Scientist: The target is a bacterial antitoxin of the YwqK family.

Its sequence is: MSGCAVRTVNDGALSAHAPGAADAPLTEVAWSEERYAGGLLKRAGWLVCGKAHGLWRAWDGYGRLASEESFDHGLLHGECRFFHLTERLQWEQKHARPTKAASSGASPAGPIRSIRRYRNNLLDGDYKEYSSKGTLTLSTQYDKGLESGTHIEWYSDGTLKAVYQVRQGARHGSCIHWHKNGSVSIIADYGHGRPIDPVRFFNEDGTLLWQSDK

The starting binder is: DEELEELEEAIEELIREIAKFDPDEGETFLKFFREIIKISEDDDDDDDEFIVELEIFVEYLISELEKR

Here is the predicted structure of the unmutated complex.
Amino acid sequence: MSGCAVRTVNDGALSAHAPGAADAPLTEVAWSEERYAGGLLKRAGWLVCGKAHGLWRAWDGYGRLASEESFDHGLLHGECRFFHLTERLQWEQKHARPTKAASSGASPAGPIRSIRRYRNNLLDGDYKEYSSKGTLTLSTQYDKGLESGTHIEWYSDGTLKAVYQVRQGARHGSCIHWHKNGSVSIIADYGHGRPIDPVRFFNEDGTLLWQSDK
Amino acid sequence: DEELEELEEAIEELIREIAKFDPDEGETFLKFFREIIKISEDDDDDDDEFIVELEIFVEYLISELEKR
Repeated sequence: MSGCAVRTVNDGALSAHAPGAADAPLTEVAWSEERYAGGLLKRAGWLVCGKAHGLWRAWDGYGRLASEESFDHGLLHGECRFFHLTERLQWEQKHARPTKAASSGASPAGPIRSIRRYRNNLLDGDYKEYSSKGTLTLSTQYDKGLESGTHIEWYSDGTLKAVYQVRQGARHGSCIHWHKNGSVSIIADYGHGRPIDPVRFFNEDGTLLWQSDK
Repeated sequence: DEELEELEEAIEELIREIAKFDPDEGETFLKFFREIIKISEDDDDDDDEFIVELEIFVEYLISELEKR
């Protein structure tokens, strides 16, 4: 006997089945909760025929919302959100008293850390990361689990850090990186995941550090 | 730190493999590698930039070997 604690809730469940499945059984819907030993929620969401469906939430051991994931027939499908845990000053937070929100098993969501799209457990679509202050720090795309499209990174102050193209998980085409001061640090082009001559590295003052074909 | 050591070891091995086919080219890459390490030791900025430079350098060295 093991597994998460599941509470079945009959919420007036609507009958649902695949189109054309004339003898399909009625859809079984149940609310599921898993808790830490101290009683705070760890994971919660709906089960449809025993599989995760719709929005699932997960919390850390202090009751902070860590993630919201979308499921379809037990597989990640749709938008998933991940949150910063707002207590980044670890020494000061370690010695602070717990809040009432943390003791109740729920607290307000922190800033978004990442937004990801899935299709059948594979990353598929937009992928973004944010700093704890809400600055977009990474933007890229996936196609059936492989990075594909324009990859962009920013420093925390919002200046560009990197822009490069990706195809089927490998860099392809232009690739530019910048130093934190805004000057270019790397210029290269890629073919089939390999750099093509010339590759150029630059110092922070804009002088050439190295060029591959010299 | 383990990532950095692995990159540096990979670069040294790739340069040795290149030098088997073209000793002058191998020496040129070795000189650049030593220079980039010296610059990183004097730079009190972000180690992430140095790692990216080494990663791209590794990819370039592999590409040079694949041409053989």

Where does it sit?

Colleague: Its second and third helices lie against strands and loops near the target's C-terminus. Positions up to 68 are the binder's, and the higher ones discussed here are the target's. All structures and binding changes come from computation, not laboratory measurement.

Scientist: How does the candidate D45→E/E49→A/E53→L fare? D45 has no steady contact, E49 hydrogen-bonds to the target's Y155, H179 and K180 backbone, and E53 rests on F201.

Colleague: It is predicted to be neutral, so the starting design remains the current lead. A49 loses those bonds, L53 still meets F201, and E45 approaches the like-charged E204. Either the bonds matter little or the swaps offset one another.

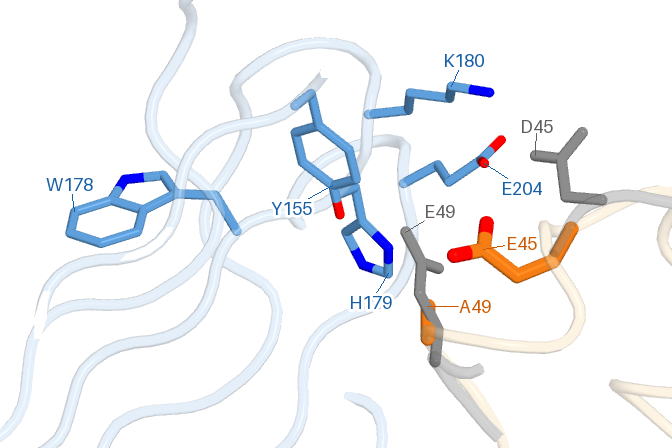
E49→A and D45→E near Y155, H179, K180 and E204, with old side chains gray, new ones orange and target residues blue. Dashes in these pictures mark polar contacts in a single prediction; only those that persist from model to model count as bonds in the text.

Scientist: What about E66→K? E66 forms a salt bridge with the target's R194.

Colleague: That ranks far worse. Lysine puts a positive charge beside the arginine, probably turning attraction into repulsion, and the binder's I62 and S63 also lose hold of R194.

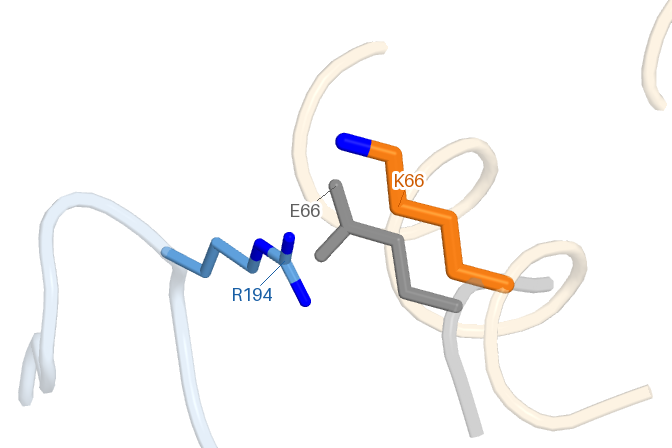
E66→K beside the target's R194.

Scientist: And F32→T/I39→F/E66→L? F32 lies against F201, L209 and W210, I39 touches L209, and E66 pairs with R194.

Colleague: The combination is computed to be strongly unfavorable. T32 keeps only W210, now with a hydrogen bond, F39 meets N203 and L209, and L66 touches R194 without pairing charges. Lost hydrophobic cover and the lost bridge could both contribute.

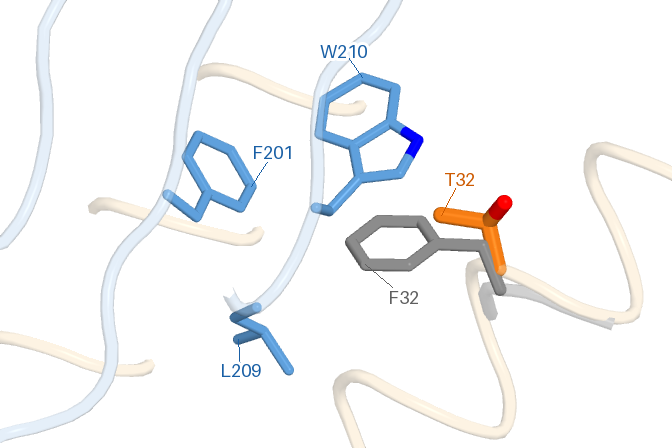
F32→T with the target's F201, L209 and W210.

Scientist: V52, on the third helix, sits against the target's H177. What does V52→L do?

Colleague: It is predicted to bind much more weakly, with no reliable placement on the target. Leucine's longer reach may be too much for this spot.

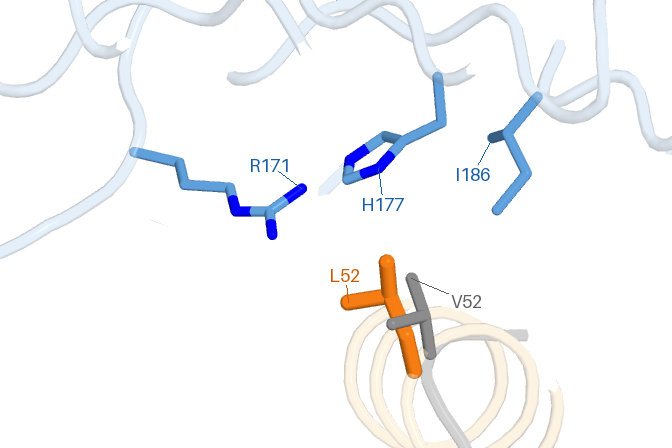
V52→L among the target's R171, H177 and I186.

Scientist: How about E25→H/F33→Y/I56→Y? E25 and F33 lack steady target contacts, while I56 nestles against I186 and F201.

Colleague: This candidate ranks far worse, and its position is uncertain. Only 56 is an interface position, but that doesn't establish which swap is responsible.

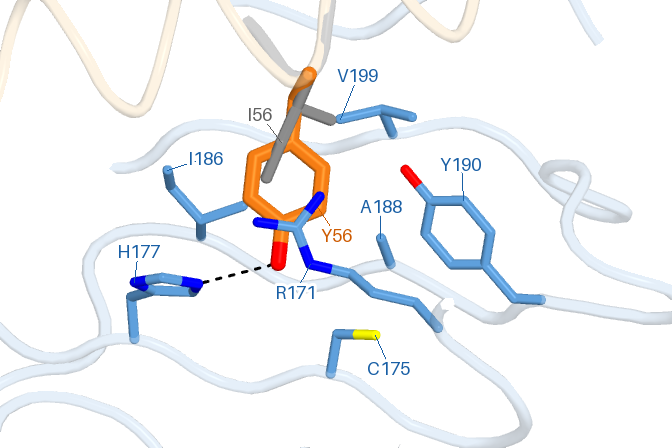
I56→Y with the target's R171, C175, H177, I186 and Y190.

Scientist: Take V52→L/F57→D/E59→D. V52 touches H177, F57 leans on W210, and E59 hydrogen-bonds to Y190 and lies against P195.

Colleague: It is predicted to be highly deleterious, with no trustworthy binding arrangement. V52→L does that alone, so this says little about either aspartate.

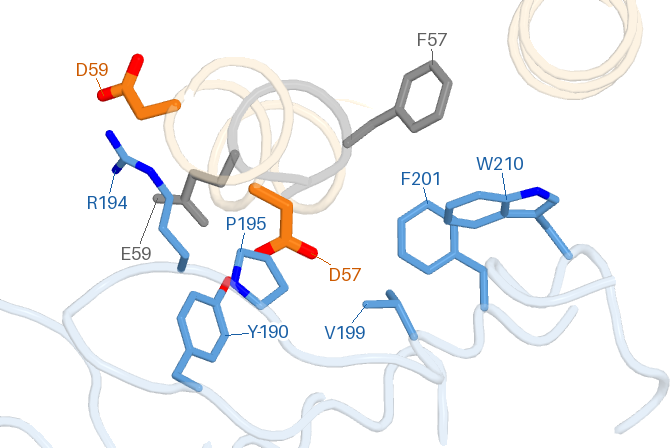
E59→D and F57→D overlaid on the earlier design's pose, near Y190, P195 and W210.

Scientist: What of E35→I/E53→S/E59→Y? E35 grazes L209, E53 meets F201, and E59 engages Y190 and P195.

Colleague: It ranks much worse, and the binder shifts. I35 settles on L209, S53 stays on F201, and Y59 contacts R194 and P195. The hydrogen bonds to Y190 and, from E49, to H179 disappear, losses the new packing may not repay.

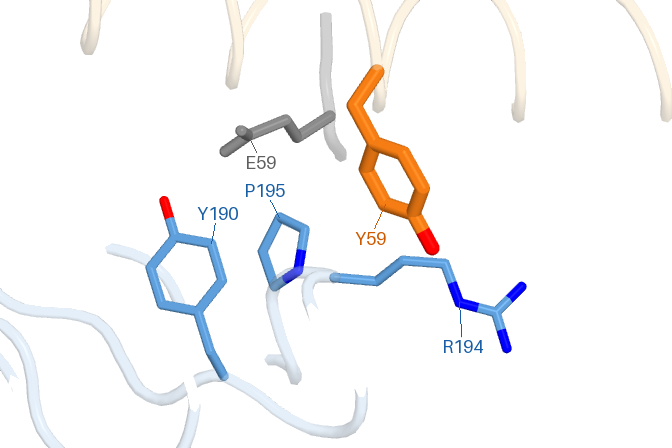
E59→Y with the target's Y190, R194 and P195.

Scientist: And F32→L/Y60→M/K67→M? F32 covers F201, L209 and W210. Y60 touches P195, W210 and S212 and hydrogen-bonds to D197, which K67 also engages through a salt bridge.

Colleague: Predicted binding is far weaker, with no dependable pose. Two aromatic rings and both polar partners of D197 go at once, so the causes can't be separated.

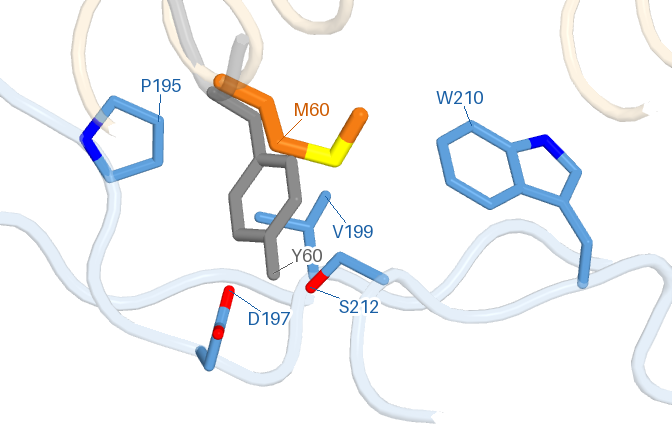
Y60→M near the target's P195, D197, W210 and S212.

Scientist: What happens with I56→A, at the contact with I186 and F201?

Colleague: It is computed to be very unfavorable, and the binder's placement becomes unclear. A lone methyl group probably leaves this hydrophobic patch underfilled.

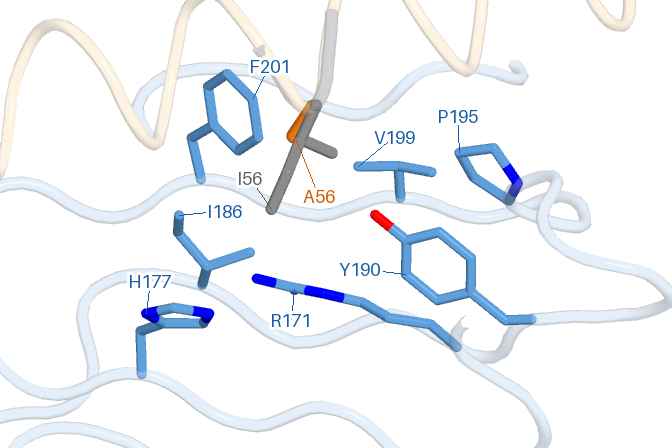
I56→A overlaid on the earlier design's pose, near H177, I186 and F201.

Scientist: K67 pairs with the target's D197. How does K67→Y do?

Colleague: It ranks worse. Tyrosine finds no steady contact, which suggests that lysine's positive charge is useful beside this aspartate.

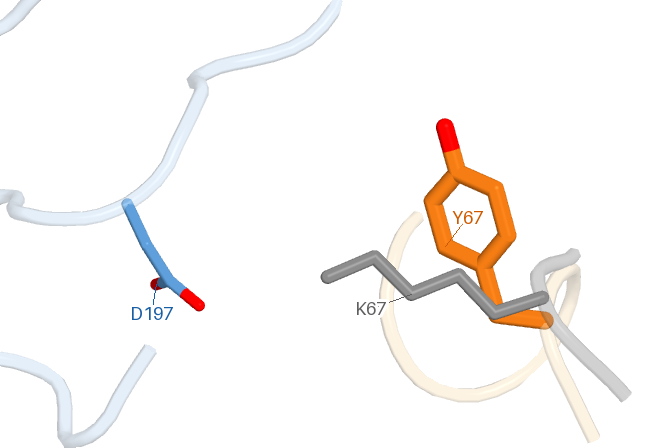
K67→Y beside the target's D197.

Scientist: Consider V52→H/I56→M/E64→Y. V52 meets H177, I56 meets I186 and F201, and E64 sits near the like-charged D197.

Colleague: Together they rank far worse and give no convincing pose. Crowding at 52 would fit the leucine result, though histidine isn't examined alone.

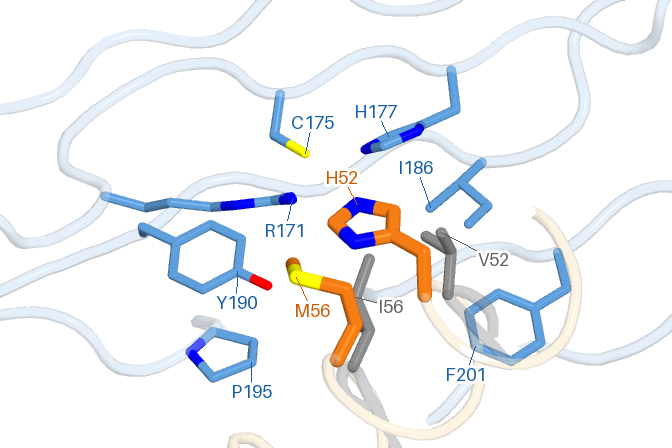
I56→M and V52→H overlaid on the earlier design's pose, near H177, I186 and F201.

Scientist: And E53→I/I56→V/F57→V? The original residues touch F201, the I186 and F201 pair, and W210, respectively.

Colleague: The set is predicted to be strongly deleterious. All three new side chains touch F201, and V56 keeps I186, but position 57 loses W210. Smaller side chains at 56 and 57 may fill the interface less well.

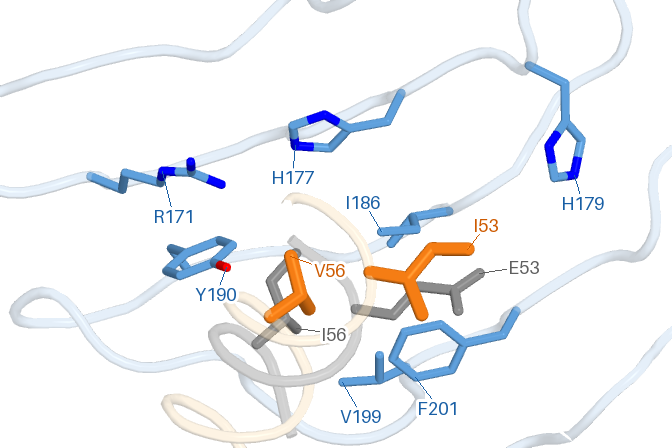
I56→V and E53→I with the target's H177, I186 and F201.

Scientist: What about Y60→H alone? Y60 spans P195, W210 and S212 and bonds to D197.

Colleague: It is predicted to bind far more weakly, without a well-defined position. The smaller, more polar ring probably can't supply both tyrosine's broad packing and its reach to D197.

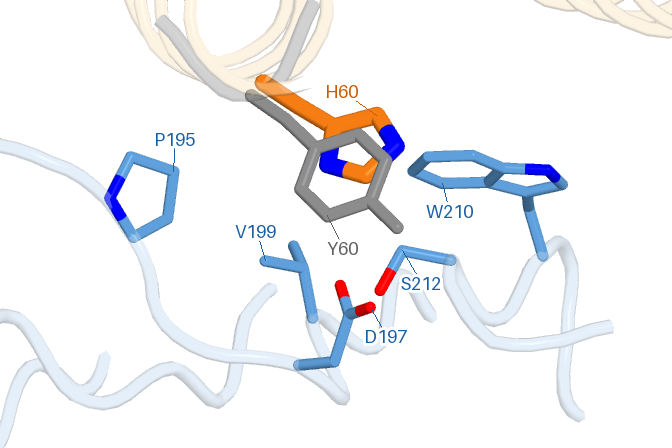
Y60→H near the target's P195, D197, W210 and S212.

Scientist: How does E53→Q fare? E53 rests on F201.

Colleague: It ranks better and becomes the current lead. Q53 hydrogen-bonds to the target's S185 side chain and the backbones of S185 and F202, while touching I186 and F201. The likely advantage is that an amide can both donate and accept hydrogen bonds, and carries no charge into hydrophobic surroundings.

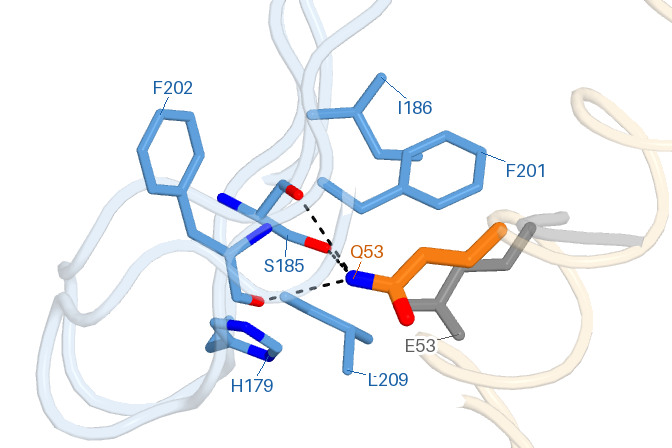
E53→Q with the target's S185, I186, F201 and F202.

Scientist: From there, what about T28→D/R34→Q/E49→K? T28 and R34 have no steady target contact, and E49 now bonds to Y155 and touches H179.

Colleague: This is computed to be favorable, and the current lead now carries all three alongside Q53. K49 forms a salt bridge with the target's E204, and the binder's F29 and F32 pick up W210 and F201, respectively. D28 and Q34 stay out of contact. Charge pairing is a plausible reason, but no variant isolates it.

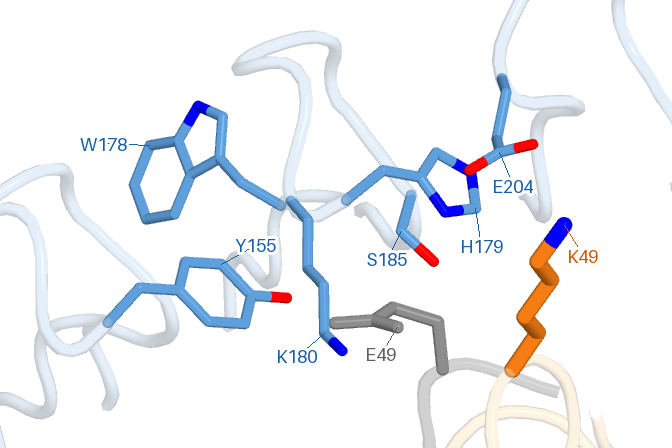
E49→K with the target's Y155, H179 and E204.

Scientist: What does I56→Y do on this background? I56 still contacts I186 and F201.

Colleague: It is predicted to be neutral and isn't kept. Y56 retains both partners, hydrogen-bonds to R171 and H177, and reaches C175, A188 and Y190. Meanwhile, the binder's E59 gains a salt bridge to R171 but loses its packing on Y190 and P195, so gains and losses may cancel. Tyrosine appears to fit here, so its earlier result may reflect the accompanying swaps or the different background.

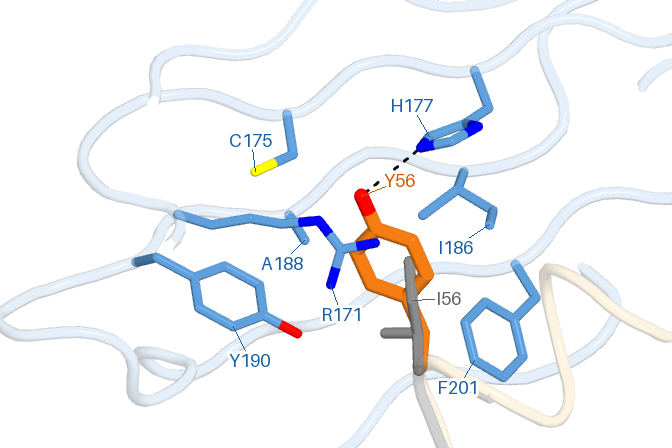
I56→Y among the target's R171, H177, I186, Y190 and F201.

Scientist: And E66→D, at the salt bridge with R194?

Colleague: It ranks about the same, leaving the current lead unchanged. The shorter aspartate only brushes R194, and a bridge appears between the binder's D46 and the target's K180. Negative charge nearby may be enough, or the new bridge may compensate.

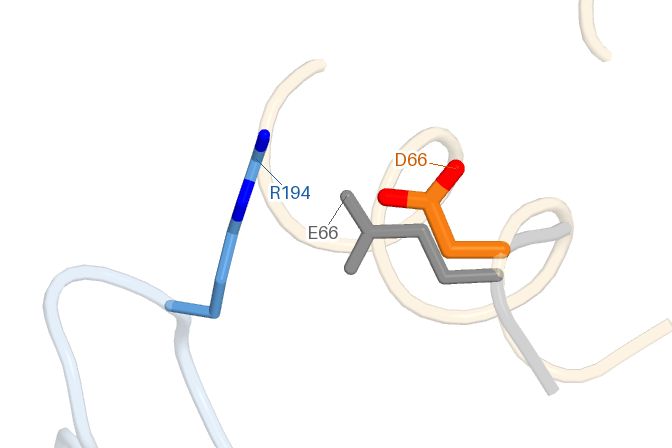
E66→D beside the target's R194.

Scientist: What about F29→Y/F57→I/E66→K? F29 touches W210, F57 lies on F201 and W210, and E66 pairs with R194.

Colleague: That is predicted to bind much more weakly. Y29 keeps W210, I57 keeps only F201, and Q53 loses its bonds to S185. K66 again faces a like charge, which could explain much of the drop given its effect alone.

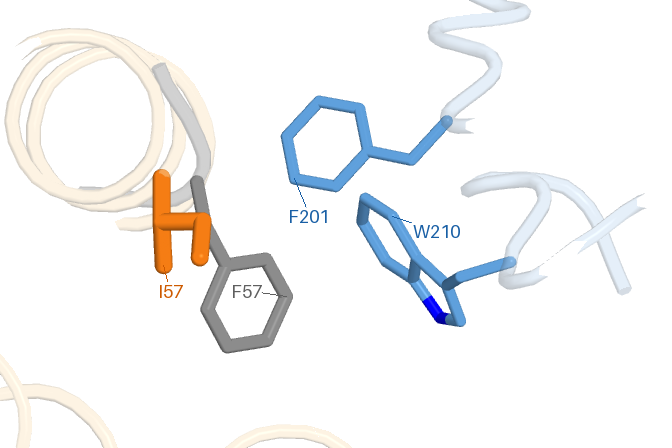
F57→I with the target's F201 and W210.

Scientist: Which design is best overall?

Colleague: The one carrying T28→D/R34→Q/E49→K/E53→Q. It ranks far better than the start, with a confidently predicted interface.

Its sequence is: DEELEELEEAIEELIREIAKFDPDEGEDFLKFFQEIIKISEDDDDDDDKFIVQLEIFVEYLISELEKR

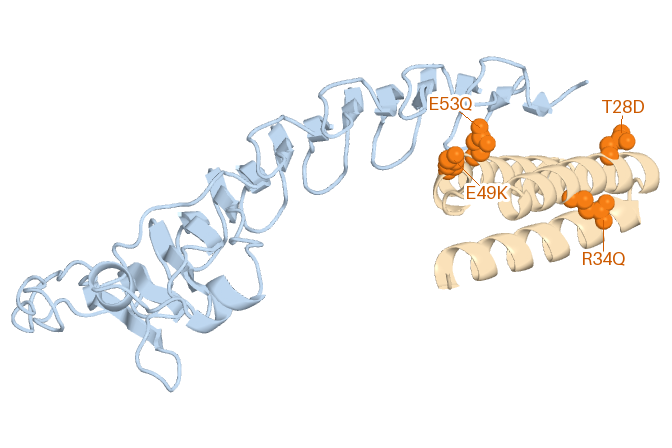
The final complex, with the target pale blue, the binder pale orange and side chains that differ from the start as orange spheres.

Scientist: So what does this target want from a binder?

Colleague: The predictions favor a hydrophobic center: compact valine at 52 against H177, a substantial side chain such as isoleucine at 56 over I186 and F201, and tyrosine at 60 reaching P195, W210 and D197. Phenylalanines at 29, 32 and 57 cover W210 and its neighbors, though their support comes only from combined swaps. Glutamine at 53 suits S185 and the nearby backbone.

Around that center, they favor complementary charges: an acid at 66 near R194, lysine at 67 for D197 and, less certainly, lysine at 49 for E204. They argue against enlarging 52, cutting 56 down to alanine, trading Y60 for histidine, or placing a positive charge at 66.